Scientist: The target is the NifU C-terminal domain-containing protein of Theileria orientalis, from the NIF system for FeS cluster assembly. The site consists of helices and an adjoining loop, and the binder is a nanobody.

Target sequence: MRPFRGFSSKAVIPESYSEQETEVVESIKMLIEKRIRPVIQQDGGDVSFVSYDPSTVGYVYVKLSGACVGCVQSDITLKHMIQGMLCHYLDEITAVYSVDDDNNIITSSSANY

Starting nanobody: QVQLVEYGGGSVQAGGYLRLSCVASGSIDSFFSMGWYRQAPGKERELVASILFYDKTNYADSVKGRFTISRDNAKNTVYLQMNSLKPEDTAVYYCAASRSLRRRYAYWGQGTQVTVSS

In silico complex, binder last:
């Protein structure tokens, strides 16, 4: 099974945010710092906020890092946990994507069942 | 089902102070936002102060510098310290909570009367 092609593969990084969007970004960062990072760091991983794209459906881009032998399944689990946490508190958020150092969206191989 | 109960209302002379407490029947850690609203007779309910789960606060312009919101998660309590009270602060004060940043506050107390005399 091949990854879907034809969608943007880059994180959207807005130059500026409105006052309301800034409050969402601050909330994302604080949820990551206070409720998500402590859990991930227990397993030797880490997460950092990259950007929030409010323009269509509300995407959040993050970078996952740290030691992760056999990481594909761990990354999928972590992405789903982060997404669940953010969506629970923030109606503005629809999905979370992980990115590499060049802000390319990392495609999950778990889409291959 | 979490219930909120306000305490500390009463009558005070202008320039005085009061401290309101809002006690929850369960943990307040699960709320994203808690706050105080007030409603004077014949007026719409208005936000007075709010506090997010990470202690970021917001105040109505009419109370900035005079009122302070705080919380104590161990006691499941949110406070409103009201200093330099004015007759226009007279209202029923309500505690409220929300599970999300933008969602309408779904949890409300029954209110406590604050009366400030000239």
């Amino acid at each position: 099974m091949r990854p879907f092609r034809g969608f943007s593969s880059k994180a959207v990084i807005p130059e500026s945010y409105s006052e309301q969007e800034t409050e969402v970004v601050e909330s994302i960062k604080m949820l990551i710092e206070k409720r998500i990072r402590p859990v991930i760091q227990q397993d030797g991983g880490d997460v950092s906020f990259v950007s929030y794209d409010p323009s269509t459906v509300g995407y959040v881009y993050v970078k996952l890092s740290g030691a992760c032998v056999g990481c594909v399944q761990s990354d999928i689990t972590l992405k789903h946990m982060i997404q669940g946490m953010l969506c629970h508190y923030l109606d503005e958020i629809t999905a979370v994507y992980s990115v590499d150092d060049d802000n390319n969206i990392i495609t999950s191989s778990s889409a291959n069942y | 089902q979490v219930q909120l109960v306000e305490y500390g209302g009463g009558s005070v002379q202008a320039g005085g102070y009061l401290r309101l407490s809002c006690v929850a029947s369960g943990s307040i850690d699960s709320f994203f936002s808690m706050g105080w609203y007030r409603q004077a007779p014949g007026k719409e309910r208005e936000l007075v102060a709010s506090i997010l789960f990470y202690d970021k606060t917001n105040y109505a312009d009419s109370v900035k510098g005079r009122f302070t919101i705080s919380r104590d998660n161990a006691k499941n309590t949110v406070y409103l310290q009201m200093n330099s009270l004015k007759p226009e602060d007279t209202a029923v004060y309500y505690c409220a909570a929300s599970r999300s940043l933008r969602r309408r506050y779904a949890y409300w107390g029954q209110g406590t009367q604050v009366t400030v005399s000239s």

Colleague: Every structure and binding verdict here is a prediction, with no experiment behind it. Numbering runs sequentially along each chain rather than by an antibody scheme, and residues are the nanobody's unless assigned to the target.

Scientist: Suppose R104A is present. Does the starting design become a poorer binder?

Colleague: No, it is predicted to be about as good. Neither arginine nor alanine at this CDR3 position keeps a steady contact with the target. The starting design remains the current lead.

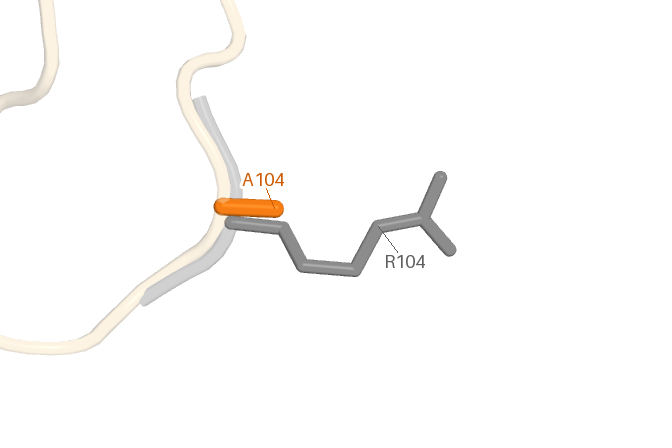
R104A, with the old side chain gray and the new one orange; target residues, blue in other close-ups, are too distant to appear. Dashes in these pictures mark polar contacts in a single prediction; only those that persist from model to model count as bonds in the text.

Scientist: Should D29H go into the affinity-maturation round?

Colleague: Optional; predicted binding seems unaffected, and it is left out. This CDR1 residue hydrogen-bonds to target R35 through backbone, which histidine also does. R102 additionally settles against target E92.

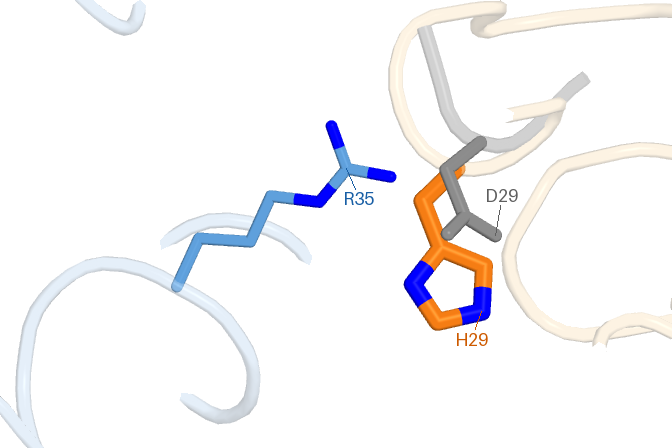
D29H beside target R35.

Scientist: What's the effect of R102Y on binding?

Colleague: Strongly negative, as modelled. In CDR3, R102 forms salt bridges with target E23 and E92 and hydrogen-bonds to the backbone of target Q20. The tyrosine design cannot be placed reliably, suggesting that this acidic patch needs a positive partner.

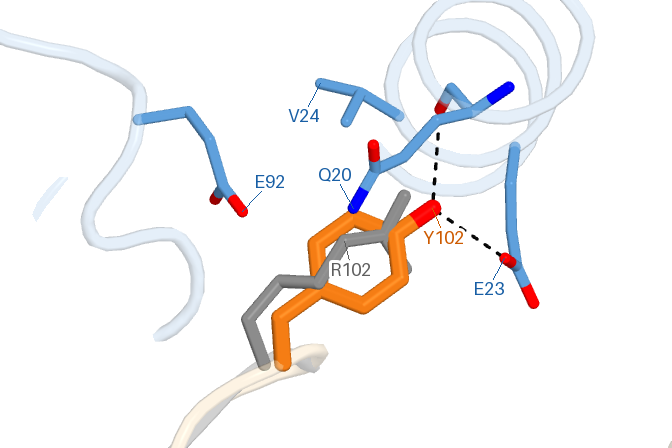
R102Y with target Q20, E23, V24 and E92.

Scientist: Is Y54R affinity-enhancing, affinity-reducing or neutral?

Colleague: Sharply affinity-reducing, by prediction. In CDR2, Y54 rests against target E26 and M30, whereas arginine leaves the binding geometry uncertain. A ring probably suits that methionine better than a flexible, charged chain.

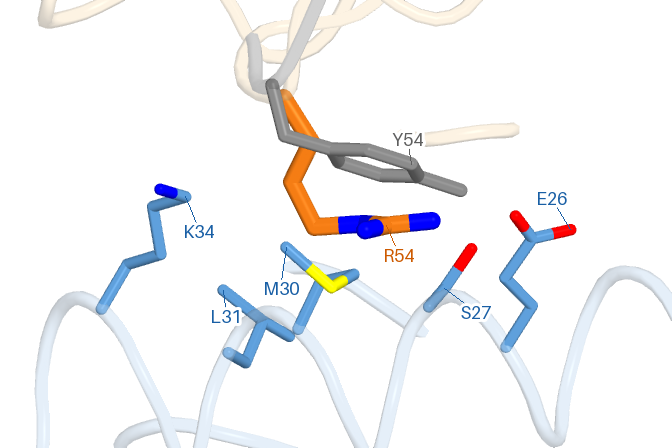
Y54R laid onto the earlier design's pose, with target E26, S27, M30, L31 and K34.

Scientist: Suppose the design carries S100Y. Is it a poorer binder?

Colleague: No, expected binding is similar, so serine stays. This CDR3 serine lies against target Y89. Tyrosine also reaches target D91, while R99 gains packing and hydrogen bonds with target H88. Extra contacts need not bring a gain.

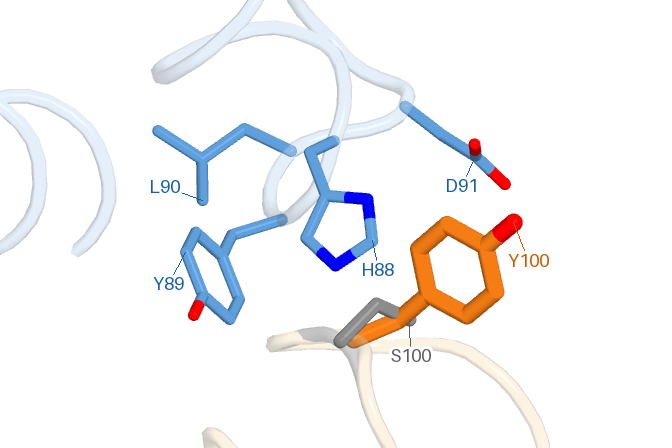
S100Y with target H88, Y89, L90 and D91.

Scientist: Should F32Y go forward?

Colleague: No; it seems to undermine predicted binding. In CDR1, F32 nestles against target S27, L31 and Y89. Tyrosine adds a hydrogen bond to target S27 but loses target L31, and R103 gains packing with target D91. The hydroxyl may disturb a close hydrophobic fit.

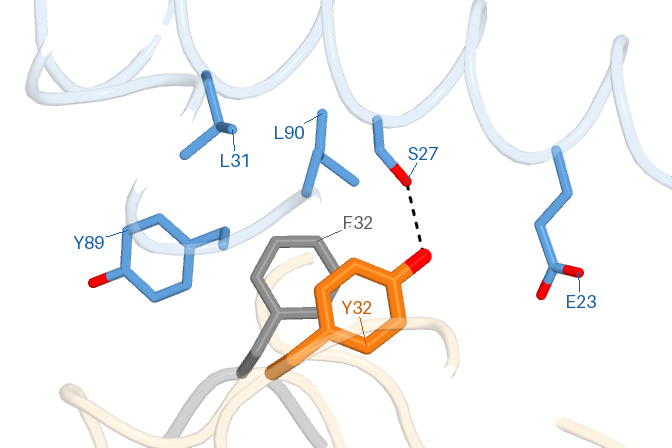
F32Y with target E23, S27, L31, Y89 and L90.

Scientist: What's the effect of D29L/S100Q?

Colleague: Very negative in the prediction. The original residues supply the backbone hydrogen bond to target R35 and packing against target Y89. The double mutant has no dependable placement, and neither mutation can be blamed separately.

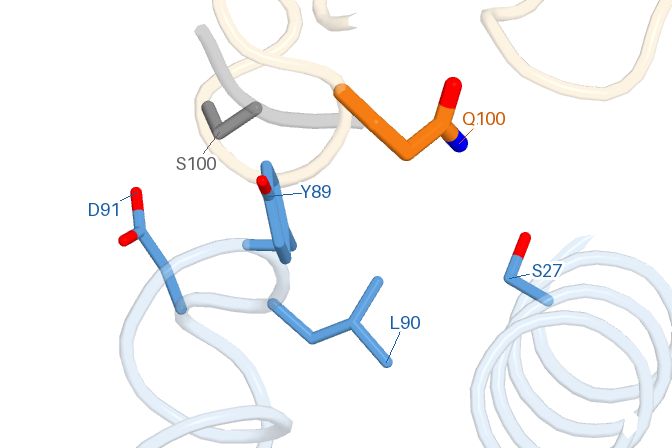
S100Q laid onto the earlier design's pose, with target S27, Y89, L90 and D91.

Scientist: How would you classify S30I?

Colleague: Neutral for computed affinity. Serine and isoleucine at this CDR1 position both merely graze target Y89. The current lead is still the starting design.

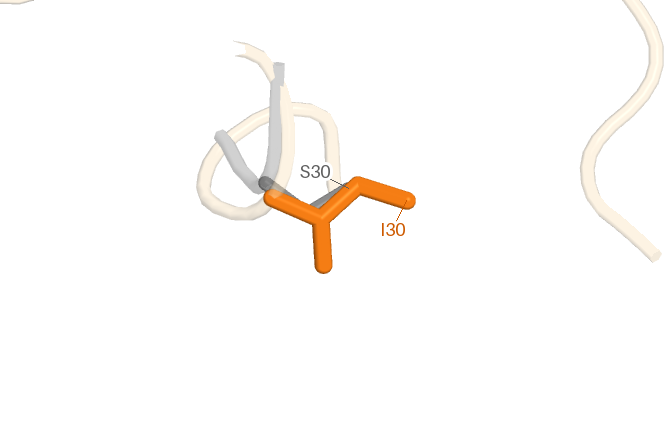
S30I, with no target residue near enough to draw.

Scientist: Suppose S30Y/L52M is present. Is binding poorer?

Colleague: No, it is predicted to be better, and this becomes the current lead. Where serine only brushes target Y89, Y30 lies against target H88 and makes a backbone hydrogen bond to it. Position 52, in CDR2, has no stable contact before or after. D29 gains packing and a salt bridge with target R35, plus a backbone hydrogen bond to target Y89, while F32 loses target L31. The new ring is a plausible contributor, but the two mutations' effects cannot be separated.

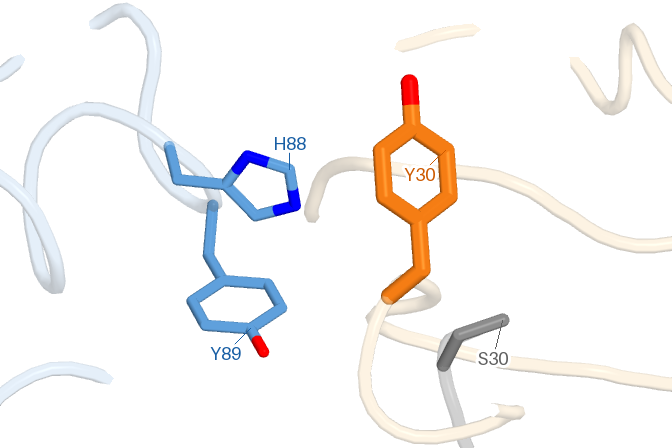
S30Y with target H88 and Y89.

Scientist: Should L101H join the maturation round?

Colleague: No; modelled binding suffers badly. In CDR3, L101 fits against target E23, V24 and L90 and bonds backbone to backbone with target Y89. Histidine keeps the last two contacts but loses the first two. It gains a hydrogen bond to target E92, S100 gains one to target D91, and R102 packs against target E92. These apparently cannot replace leucine's nonpolar fit.

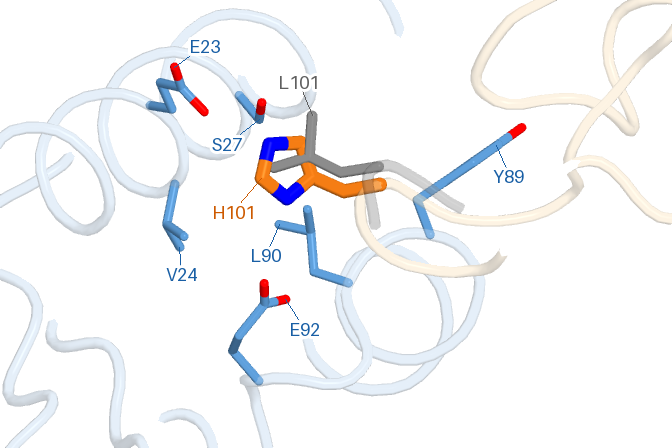
L101H with target E23, V24, S27, Y89, L90 and E92.

Scientist: What does Y54K do to binding?

Colleague: Negative, and by a wide predicted margin. In the current lead, Y54 leans on target M30; with lysine, no convincing arrangement emerges. As with arginine, trading the ring for a positive chain seems unsuitable.

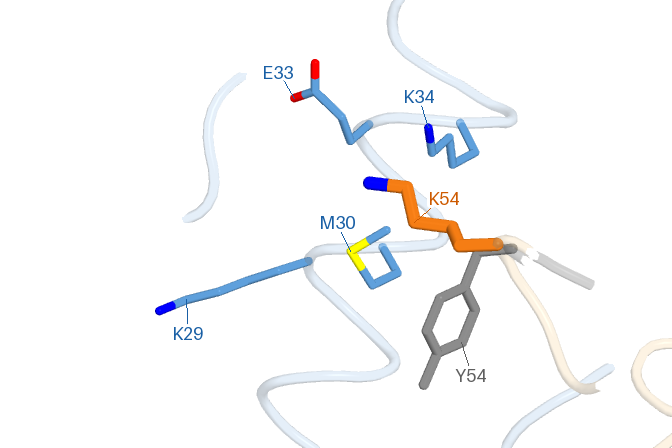
Y54K laid onto the earlier design's pose, with target K29, M30, E33 and K34.

Scientist: Which class does F53V fall into?

Colleague: Affinity-enhancing, as computed, so it joins the current lead. In CDR2, F53 contacts target M30, L31 and R35. Valine instead meets target Y89 and makes a backbone hydrogen bond to target R35. Y54 picks up target L31 and R99 forms a salt bridge with target D91, though D29 loses its packing and backbone bond with target R35. The smaller side chain may let the loops settle differently.

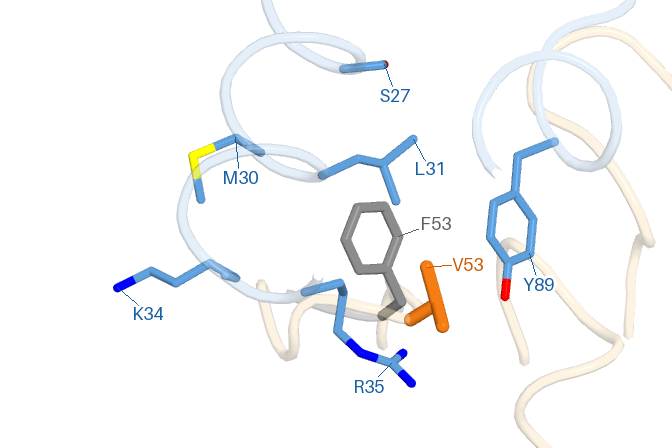
F53V with target S27, M30, L31, K34, R35 and Y89.

Scientist: Suppose F32R/L101I is added. Is the binder poorer?

Colleague: Yes, it is expected to be much poorer. F32 and L101 both engage target Y89 and nearby helical residues, and the altered design has no trustworthy pose. Burying a charge or changing leucine's branching could be responsible, as could both.

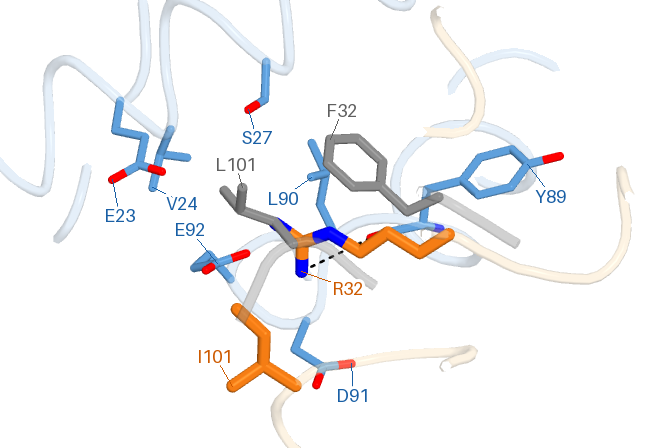
F32R/L101I with target E23, V24, S27, Y89, L90, D91 and E92.

Scientist: Does F32W belong in the maturation round?

Colleague: No; it seems to weaken modelled binding. Tryptophan keeps phenylalanine's contacts with target S27 and Y89 and adds target L31. However, Y54 loses that leucine, and R99 loses its packing with target H88 and salt bridge to target D91. Like tyrosine, it may be too large here.

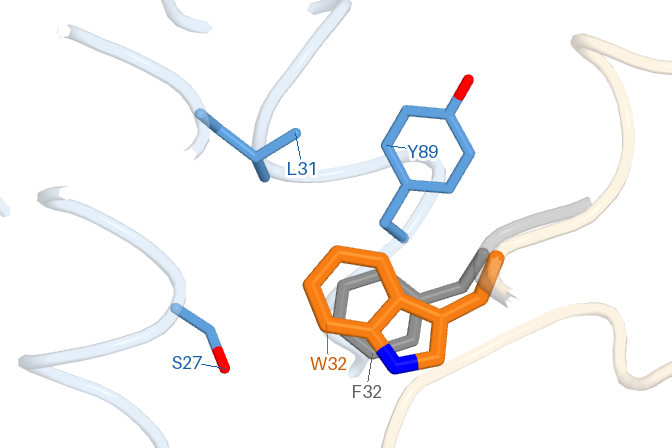
F32W with target S27, L31 and Y89.

Scientist: What's the effect of S100A?

Colleague: Positive, by prediction, and the current lead takes it on. Alanine sits against target Y89 just as serine does, so the contacts do not explain the gain.

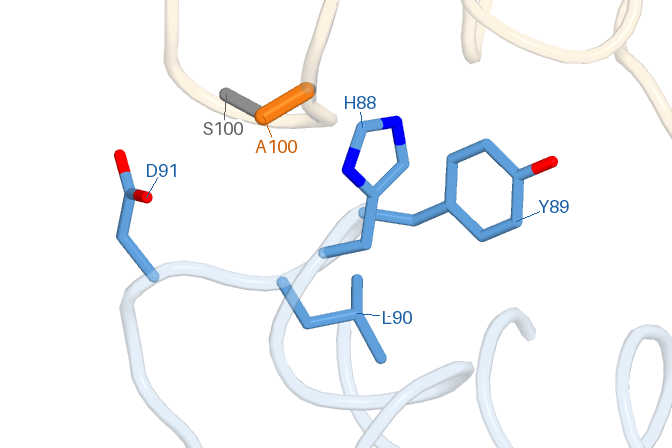
S100A with target H88, Y89, L90 and D91.

Scientist: Classify F31S for me.

Colleague: Severely affinity-reducing, as modelled. F31, in CDR1, hardly reaches target Y89, yet the serine design cannot be positioned with confidence. Direct contacts do not account for that; perhaps the ring supports the loop's shape.

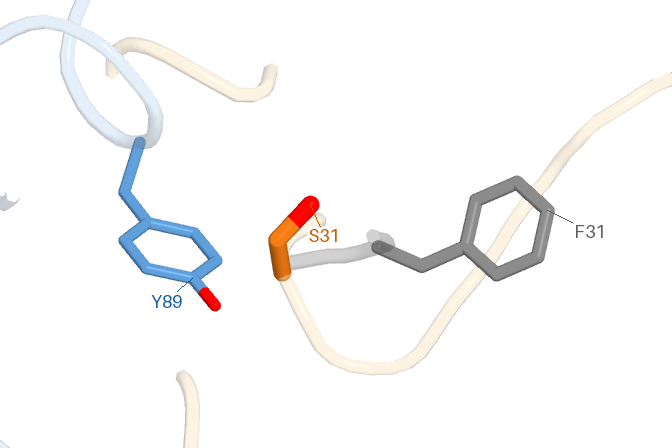
F31S beside target Y89.

Scientist: Suppose D29S is present. Does binding suffer?

Colleague: No, it is predicted to stay about level, and aspartate is retained. Serine keeps the backbone hydrogen bond to target Y89 but gives up the salt bridge to target R35. Framework R71 also no longer sits near that like-charged arginine, which may offset the loss.

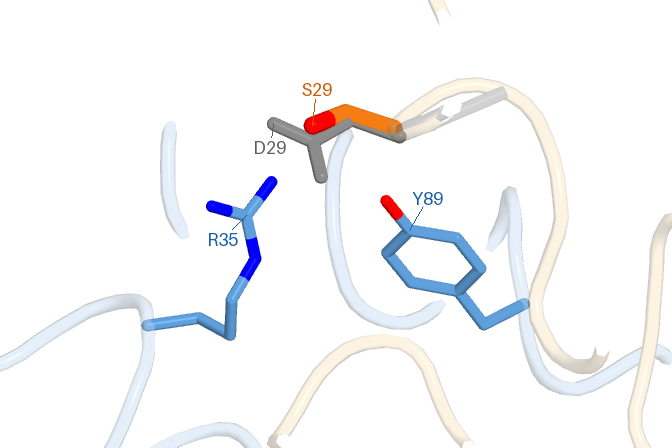
D29S with target R35 and Y89.

Scientist: Should F31R go forward?

Colleague: No; computed binding falls steeply. Phenylalanine's faint contact with target Y89 gives way to an unresolved pose. With both a small polar and a long charged replacement faring badly, a structural role for the ring seems plausible.

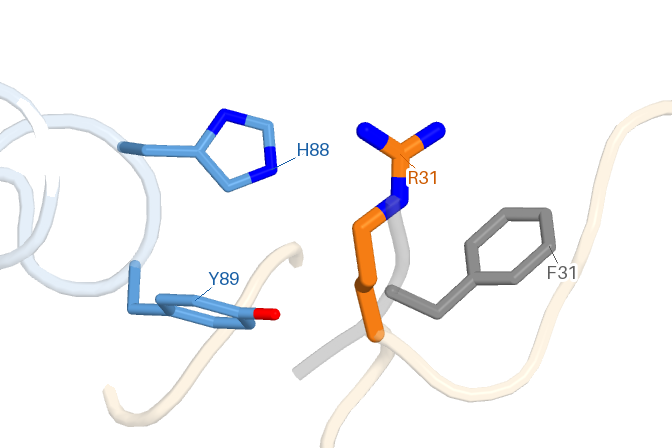
F31R with target H88 and Y89.

Scientist: What's the effect of D29N/Y54F?

Colleague: Neutral in the prediction, so the current lead stands. Asparagine replaces the salt bridge to target R35 with a hydrogen bond and keeps the backbone bond to target Y89. F54 retains tyrosine's contacts with target M30, L31 and K34 and adds target S27. The ring probably matters more than its hydroxyl, though paired mutations can mask each other.

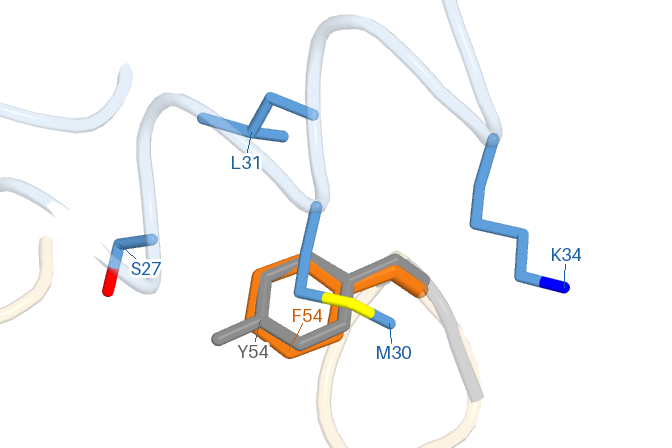
Y54F with target S27, M30, L31 and K34.

Scientist: Which design is best overall?

Colleague: The one carrying S30Y/L52M/F53V/S100A. It is predicted to bind far better than the starting design, with a confidently modelled interface.

Its sequence: QVQLVEYGGGSVQAGGYLRLSCVASGSIDYFFSMGWYRQAPGKERELVASIMVYDKTNYADSVKGRFTISRDNAKNTVYLQMNSLKPEDTAVYYCAASRALRRRYAYWGQGTQVTVSS

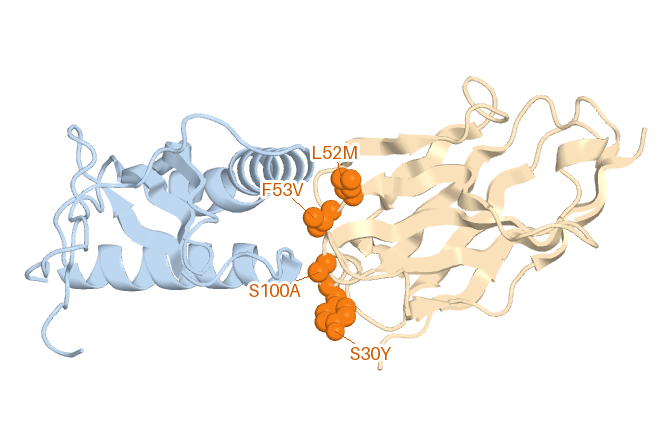
The final complex, with the target pale blue, the binder pale orange and side chains that differ from the start as orange spheres.

Scientist: What does this target want from a binder?

Colleague: The predictions favor a CDR3 that combines positive charge with nonpolar packing. R102 pairs with target E23 and E92, R99 and R103 pair with target D91, and L101 fits against target V24 and L90 while bonding to the backbone of target Y89. Around that tyrosine, they favor phenylalanine at 32, valine at 53 and alanine at 100. They also favor an aromatic ring at 54 against target M30, L31 and K34, and keeping F31 despite its minimal contact. Y30 against target H88 is favored in combination with M52, while position 29 tolerates several polar residues.

They argue against a positive side chain at 54, larger rings at 32, polar or charged replacements at 31, histidine at 101 and tyrosine at 102, as well as the pairs D29L/S100Q and F32R/L101I.